Substitutions in a helical minibinder against an Fe-S protein

The starting design is a 64-residue minibinder with two helices joined by a loop. It lays its first helix against the target, an Fe-S protein, while the end of its second helix reaches the edge of the same site. Every structure and binding effect described here is computed, and none has been measured.

Target sequence: MPDQIIKTPCVGLCSTVFGDRVCRGCKRFHHEIVNWNSYGEAEKRAVWLRLEQLLVQVMTAKLEVFDADKLRWQLTQRKIRFVANQSEYCWAYQLIARGARVITNVEAYGFVLLPEFRCWTLPDLRDAIDREFFLLSDAHYERYIAPSFLRDALGA

Starting design: NSIIRKILEILLDIVESILFFLYMIQEELEEEEDEEYDEIEKIIENIIIFLKKIKKFLNKKLSQ

Predicted structure:
């Protein structure tokens, strides 16, 4: 069976050219970007799953989604693209990324900021989330991928 | 009262929907770098400024 085309997470910002092992835009590892077109469906899905898991880790430290149906409805009404089969915390990320300059009351969108972030502006929160996502992806590479990659090929 | 608050919430939702759309257009026009679109970009920026003032007013009323 030929592999289906799974879209890349690429957002057009390629920082790995200067030695970064993690892209500052899509947060993929350098080797994943270089090898993307040679990956099969399983490998591409594994990259997407890792990015989701790392992002959920960042998002749950900042906010709580109390009404995922409302959040999904708001994204649909605003025509904001999101991956429907990902966590609602990834949905919240998409809303903040696109709407940080617009959103007045996050509760109208189905989530609430955790106490330590309630006085933050959404643009500042958006920037902190992006920075932490990058740092978490970089730490994940150092902790789990570099030794494992050298000893054991990615699943095939 | 609850009727007035509900009306204000609906107006705020409408304003935010329009702002989401205008920011999306503004981003696309800035990427074109076409001098012909400069006047439209200026109009869009002025509409955004106006709607943000309306948003601020609605938020002030909702916080009372």
């Amino acid at each position: 069976m030929p592999d289906q085309i799974i879209k890349t997470p690429c957002v057009g910002l390629c920082s790995t050219v200067f030695g970064d092992r993690v892209c500052r835009g899509c947060k993929r590892f350098h080797h994943e970007i270089v090898n993307w077109n040679s990956y099969g469906e399983a490998e591409k899905r594994a990259v997407w799953l890792r990015l989701e898991q790392l992002l959920v880790q960042v998002m749950t430290a900042k906010l709580e989604v109390f009404d995922a149906d409302k959040l999904r409805w708001q994204l649909t009404q605003r025509k904001i693209r999101f991956v429907a089969n990902q966590s609602e915390y990834c949905w919240a990320y998409q809303l903040i990324a696109r709407g940080a300059r617009v959103i007045t009351n996050v509760e109208a969108y189905g989530f609430v900021l955790l106490p330590e972030f309630r006085c933050w502006t959404l643009p500042d929160l958006r920037d902190a989330i992006d920075r932490e996502f990058f740092l978490l992806s970089d730490a994940h590479y150092e902790r789990y991928i570099a030794p494992s990659f050298l000893r054991d090929a990615l699943g095939a | 009262n609850s009727i007035i608050r509900k009306i204000l919430e609906i107006l705020l939702d409408i304003v935010e929907s329009i702002l989401f759309f205008l920011y999306m257009i503004q981003e696309e026009l800035e990427e074109e770098e076409d001098e012909e679109y400069d006047e439209i970009e200026k109009i869009i920026e002025n509409i955004i400024i106006f709607l943000k003032k309306i948003k601020k007013f609605l938020n002030k009323k909702l916080s009372q």

On the first helix, binder F20 sits among target R78, I80, L95, G99, V102, I103 and Y109. Binder L19 and Y23 rest against target V102, with Y23 also covering R101. Binder D13 forms a salt bridge with target R78, and S17 hydrogen-bonds to the same arginine. Binder E16 touches target V102 and hydrogen-bonds to T104 and Y109. From the second helix, binder K55 bonds to the target's V102 backbone, and N59 bonds to and leans against T104.

Each round makes substitutions in the parent sequence, the best binder up to that point, and is compared with it.

In round 1, L12I, L19R and Y23R render the binder far less potent in the prediction. No reliable bound arrangement emerges. Binder L19 and Y23 had covered target V102, whereas L12 only grazed T104. Arginines probably suit that nonpolar surface poorly, especially beside the positive charge of target R101.

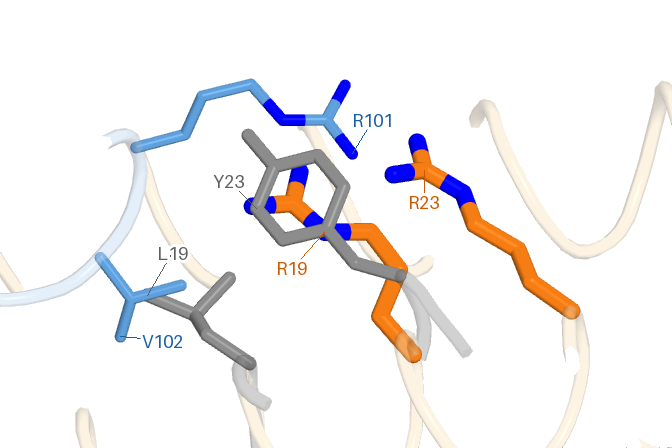
Y23R and L19R overlaid on the parent's pose near target R101 and V102, with old side chains gray, new ones orange and target residues blue. Dashes in these pictures mark polar contacts in a single prediction; the description keeps to bonds found in a majority of the models.

When D13G, E16D and Y23L are introduced in round 2, predicted binding is greatly weakened. The binder has no dependable placement. Glycine cannot bridge to target R78 and tends to destabilize helices, aspartate may fall short of target T104 and Y109, and leucine offers R101 no ring. Any of these could contribute.

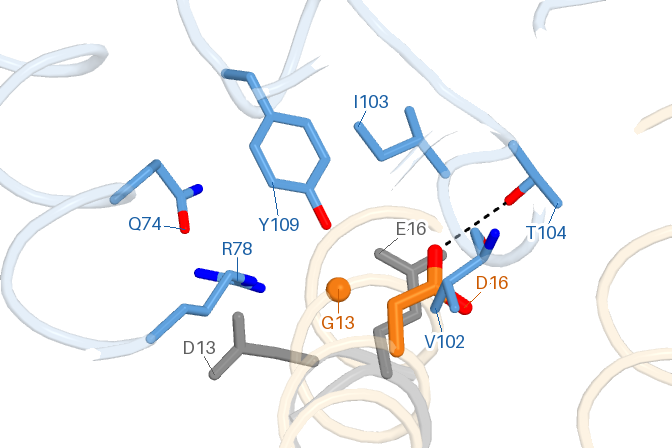
E16D and D13G near target R78, V102, T104 and Y109.

Round 3 brings K6I and K55Q, and modelled binding improves greatly. Binder position 6 has no lasting target contact either way, and Q55 keeps the bond to the target's V102 backbone. The surroundings shift: binder E16 trades its bonds to target T104 for a salt bridge with R78, the D13 backbone bonds to R78, and K52 bonds to the R101 backbone. Binder N59 stops leaning against target T104 but keeps its hydrogen bond. Shedding positive charge may help against this arginine-rich site, though neither substitution is tested alone. Both enter the parent sequence.

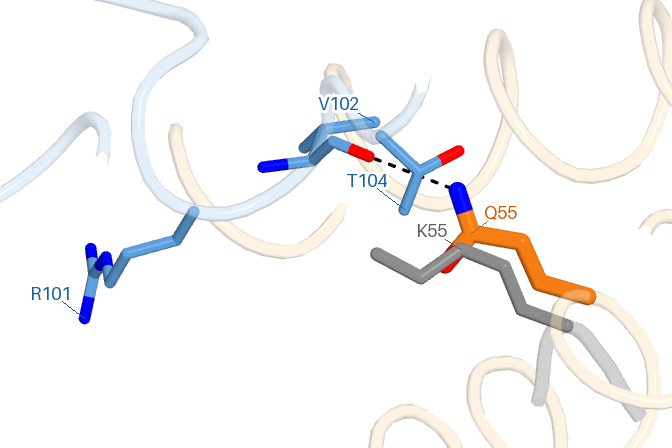
K55Q near target R101, V102 and T104.

As for F20I and Y37N in round 4, the binder is predicted to bind worse. Binder F20, which in this parent also touches target R98, gives way to an isoleucine that misses L95, R98, I103 and Y109. Binder M24 picks up target R98, but the D13 backbone bond to R78 disappears. Position 37 stays off the interface, so an underfilled pocket is the likelier cause.

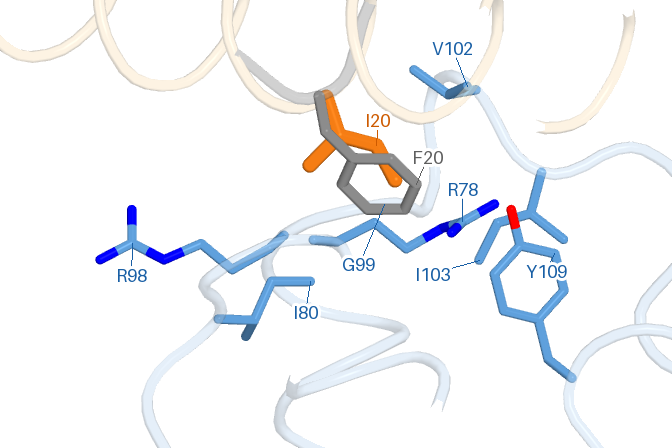
F20I among target R78, I80, G99, V102 and Y109.

With F20Q, Y23F and Q26F in round 5, the modelled binder grips the target far worse. Its position becomes uncertain. Glutamine would put a polar amide into the largely nonpolar pocket around target I80 and V102. That seems more disruptive than removing the hydroxyl of binder Y23 or replacing Q26, which only brushed target R101.

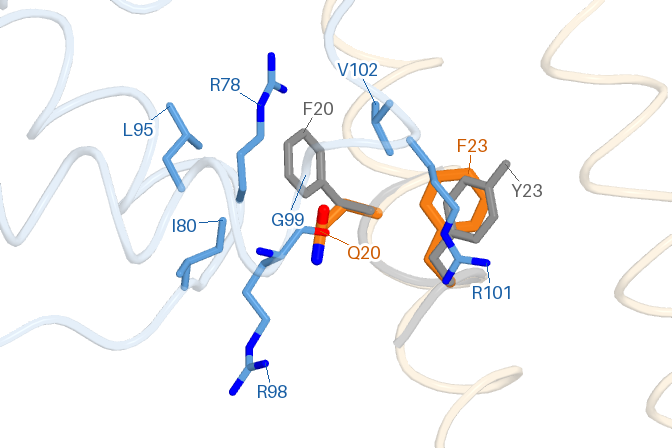
F20Q and Y23F overlaid on the parent's pose near target I80, R101 and V102.

In round 6, L12S and Q55H render the binder much less potent by prediction. Binder H55 lies against target T104 and gives up the bond to the V102 backbone, which may explain the loss. Neither residue at binder position 12 holds a target contact, but serine could also weaken the helix.

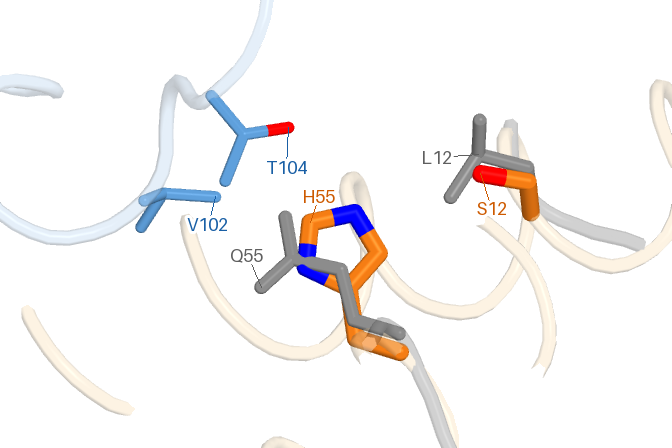
Q55H and L12S near target V102 and T104.

When L11E, E33G and E41I are introduced in round 7, predicted binding is essentially unchanged. These binder positions, in the first helix, the loop and the second helix respectively, make no persistent target contact before or after, which fits the result. The parent sequence stays as it is.

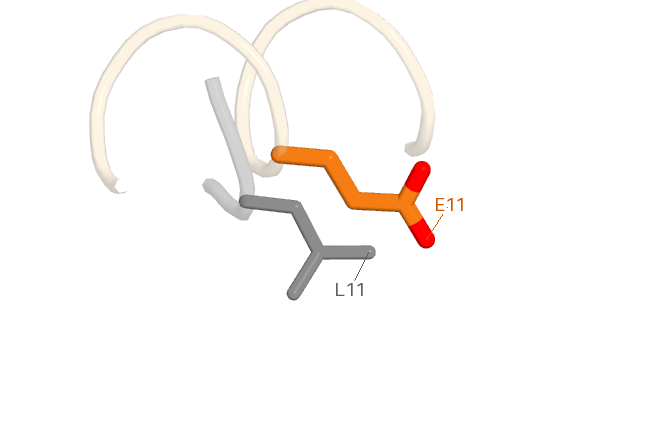
L11E, with no target residue close enough to be drawn.

Round 8 tries E16T and Q55V, and computed binding deteriorates sharply. Binder T16 still touches target R78 but loses the salt bridge, the bond to Y109 and the contact with V102. Binder V55 has no side-chain donor for the target's V102 backbone, and N59 lets go of T104. Both replacements appear too short, and chemically unsuited, to maintain this polar network.

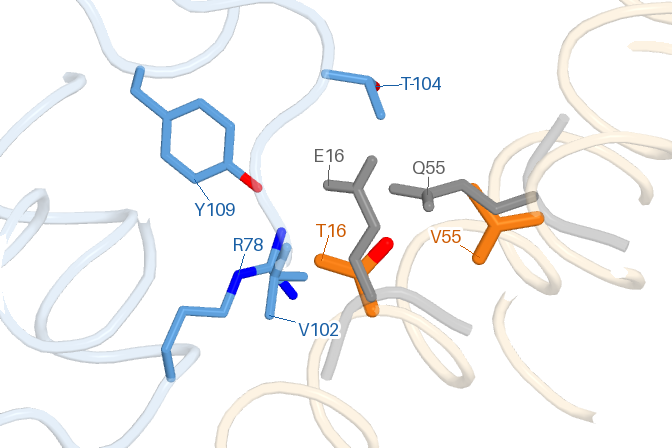
E16T and Q55V near target R78, V102, T104 and Y109.

As for S17W, Y23E and N59Y in round 9, predicted binding ends up far worse. Binder W17 lies against target R78 and bonds to the Q77 backbone, E23 bridges to R101 while still touching V102, and Y59 meets T104 and N105. However, the hydrogen bonds from binder S17 and the D13 backbone to target R78, and from N59 to T104, are gone. The new contacts apparently do not make up for those bonds and the Y23 ring.

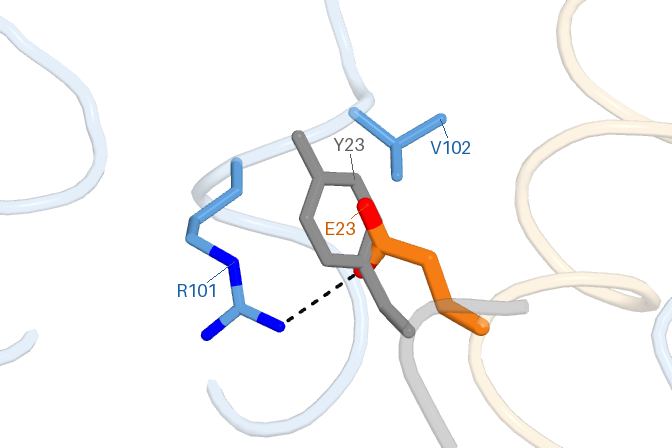
Y23E beside target R101 and V102.

With S17L, L19F and F20N in round 10, the binder is expected to grip much worse. The model finds no convincing way to seat it. Leucine cannot reproduce the serine's bond to target R78, phenylalanine adds bulk beside V102, and the small, polar asparagine probably leaves the pocket of binder F20 poorly filled.

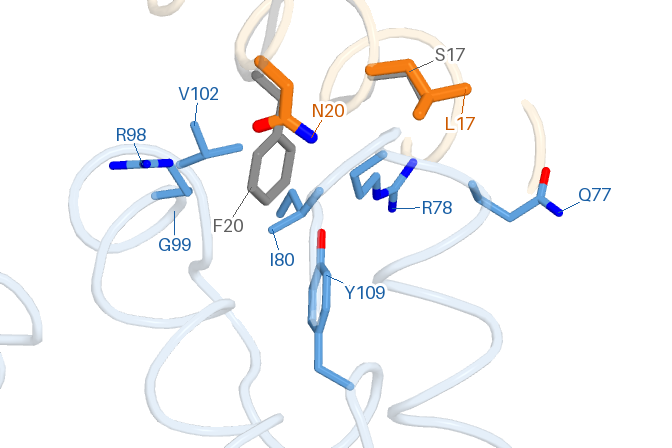
F20N and S17L overlaid on the parent's pose near target Q77, R78, I80 and V102.

In round 11, D13Y, L19A and Q55I render the binder far less potent in the model. No trustworthy complex forms. The substitutions remove the charge that paired with target R78, most of a side chain covering V102, and the amide that bonded to the V102 backbone. Their separate costs are unknown.

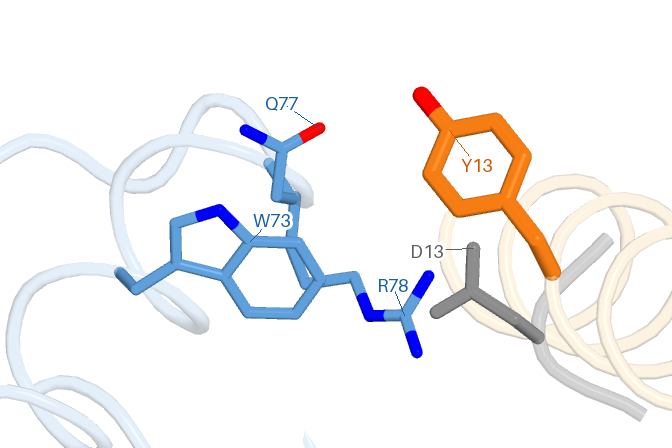
D13Y near target W73, Q77 and R78.

When F20H and Y23W are introduced in round 12, computed binding is severely weakened. The binding geometry is left unresolved. Both positions remain aromatic, which suggests that a ring alone is insufficient: histidine is smaller and more polar than phenylalanine, and tryptophan may be too bulky beside target R101 and V102.

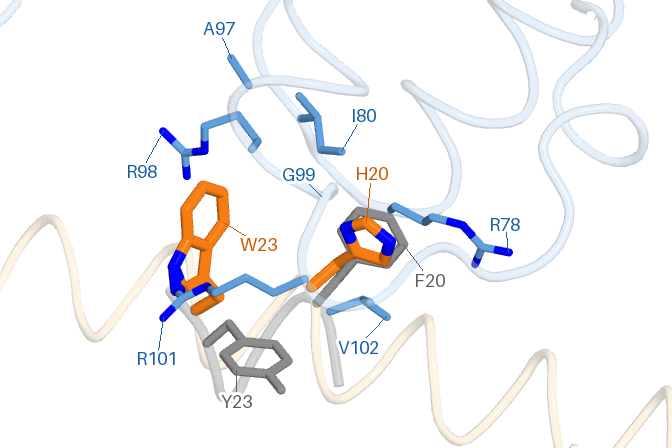
F20H and Y23W near target I80, R98, R101 and V102.

Round 13 brings D13N and M24F, and predicted binding improves. Binder N13 keeps the backbone bond to target R78 and replaces the salt bridge with a hydrogen bond, so a charge here seems dispensable. Binder F24 lies against target R98, where M24 had no regular contact. An aromatic face suits an arginine side chain and plausibly supplies the gain, though the substitutions are not separated. Both are carried forward.

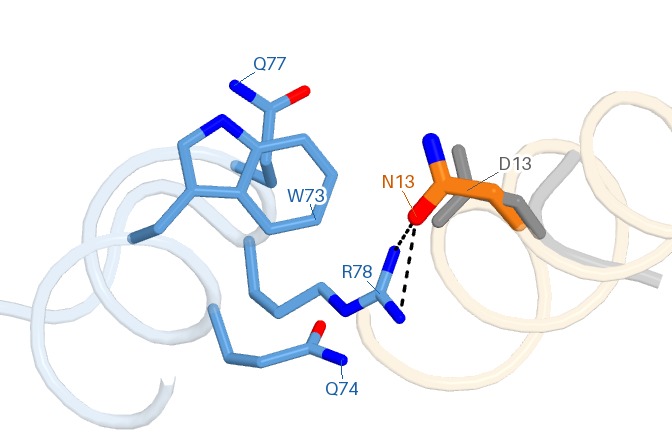
D13N near target W73, Q74, Q77 and R78.

As for F20I and K52Q in round 14, the binder is predicted to bind far worse. Binder I20 again misses target L95, I103 and Y109, while Q52 drops the bond to the R101 backbone. Binder S17 gains some contact with target R78. The drop exceeds that of round 4, hinting that K52 matters, but the parent and accompanying substitution both differ.

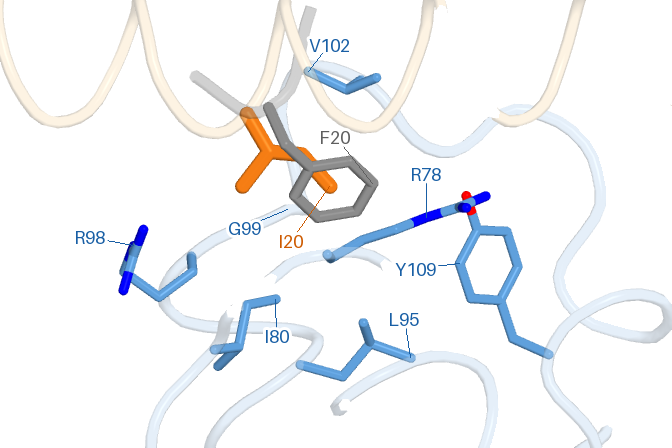
F20I among target R78, I80, L95, R98, V102 and Y109.

With E16D and F20T in round 15, the modelled grip is far worse. The binder cannot be placed with any certainty. Both side chains shrink, so aspartate may no longer span target R78 and Y109, and threonine offers the pocket little nonpolar surface.

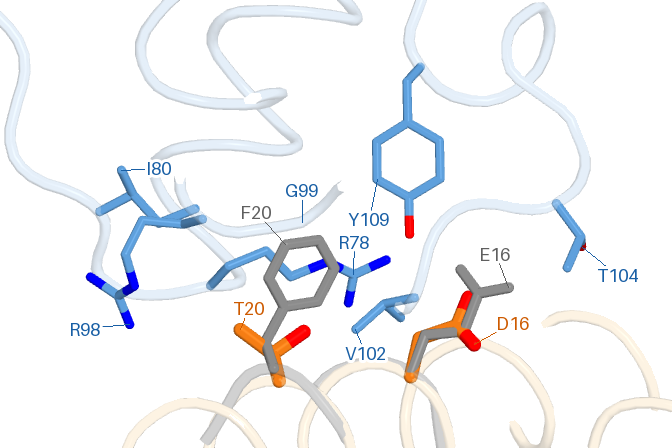
F20T and E16D overlaid on the parent's pose near target R78, I80, V102 and Y109.

In round 16, E16W and F24E render the binder much less potent, as computed. It finds no well-defined position. Tryptophan removes the salt bridge to target R78 and may crowd the site. Glutamate at binder position 24 could in principle pair with target R98, but does not rescue the combination.

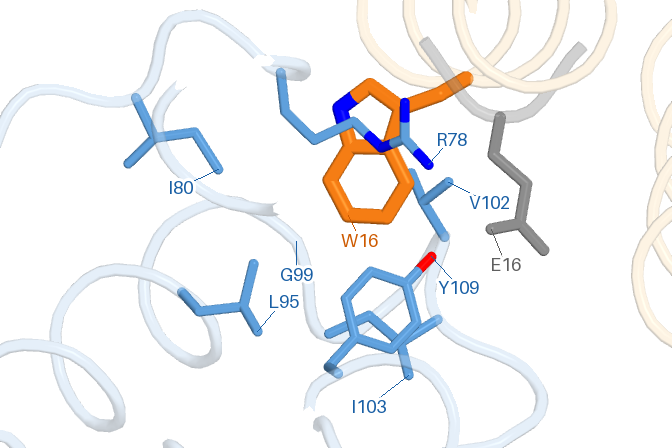
E16W near target R78, I80, V102 and Y109.

When F20I and Y23Q are introduced in round 17, predicted binding is greatly weakened. The binder lacks a credible pose, whereas the earlier F20I variants, which kept Y23, still had one. This suggests that the tyrosine's cover over target R101 and V102 helps hold the helix in place.

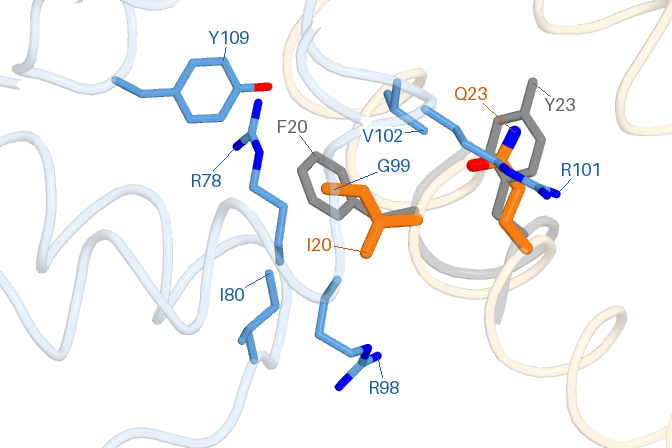
F20I and Y23Q near target I80, R101, V102 and Y109.

Round 18 tries E16F and F24M, and modelled binding deteriorates sharply. No clear docking emerges. Methionine at binder position 24 was compatible with a bound pose in earlier parents, so suspicion falls mainly on E16F, which can neither pair with the charge of target R78 nor make the glutamate's bond to Y109.

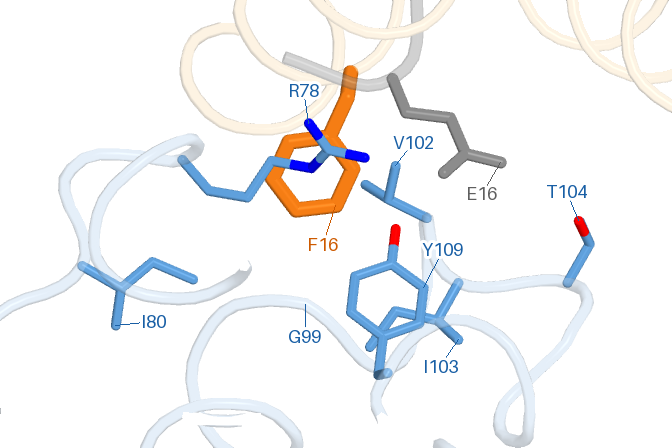
E16F near target R78, V102, T104 and Y109.

As for L11Q, E27D and E33G in round 19, the binder is predicted to bind better. Binder D27 forms a salt bridge with target R101, which E27 did not hold, perhaps because the shorter side chain positions its carboxylate more firmly. Binder Q11 and G33 remain off the interface. The bridge is the most evident explanation, although it is not isolated, and all three substitutions are kept.

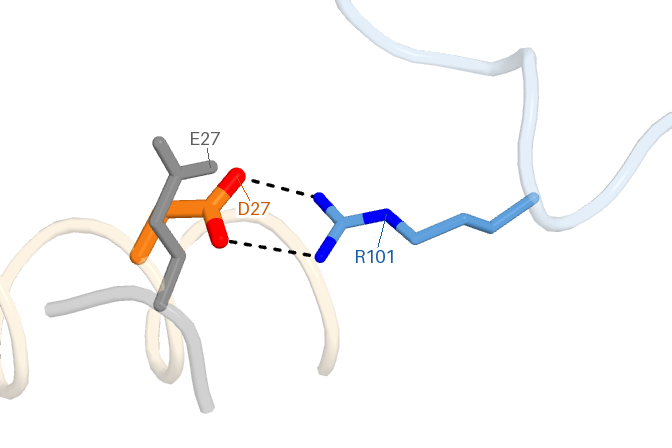
E27D beside target R101.

The round 19 design is the best overall. It carries K6I, L11Q, D13N, M24F, E27D, E33G and K55Q, has a confidently modelled interface, and is predicted to bind far better than the starting design.

Final design: NSIIRIILEIQLNIVESILFFLYFIQDELEEEGDEEYDEIEKIIENIIIFLKKIQKFLNKKLSQ

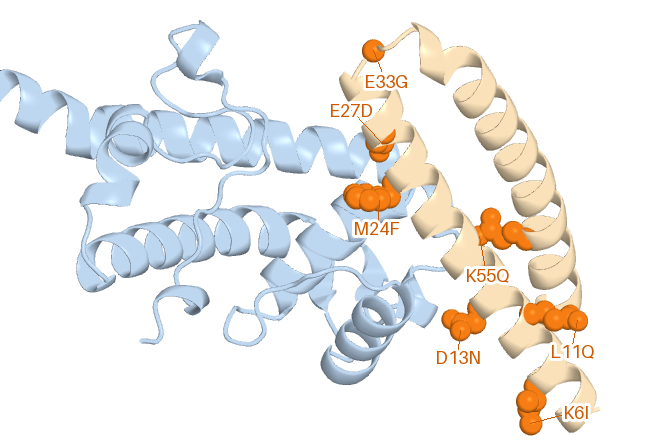
The whole final complex, with the target pale blue, the binder pale orange and side chains that differ from the start as orange spheres.

The predictions favor a nonpolar center surrounded by partners for the target's arginines and exposed backbone. At the center, binder F20 fills the pocket lined by target I80, L95, G99, V102, I103 and Y109, while binder L19 and Y23 cover V102. Target R78 is served by glutamate at binder position 16, which also reaches Y109, by serine at 17, and by asparagine or aspartate at 13. The favored design offers target R98 a phenylalanine at binder position 24, and R101 both the Y23 ring and an aspartate at 27. On the second helix, binder K52, Q55 and N59 supply hydrogen bonds to the target's R101 backbone, V102 backbone and T104, respectively.

The predictions disfavor smaller or more polar residues at binder position 20, shorter or aromatic ones at 16, added positive charge near target R101, and replacements at 55 that lose the backbone bond. Binder positions 11, 33 and 41 appear more tolerant. Because every round combines substitutions, these preferences are inferences, best supported where the pattern repeats, as at positions 16 and 20.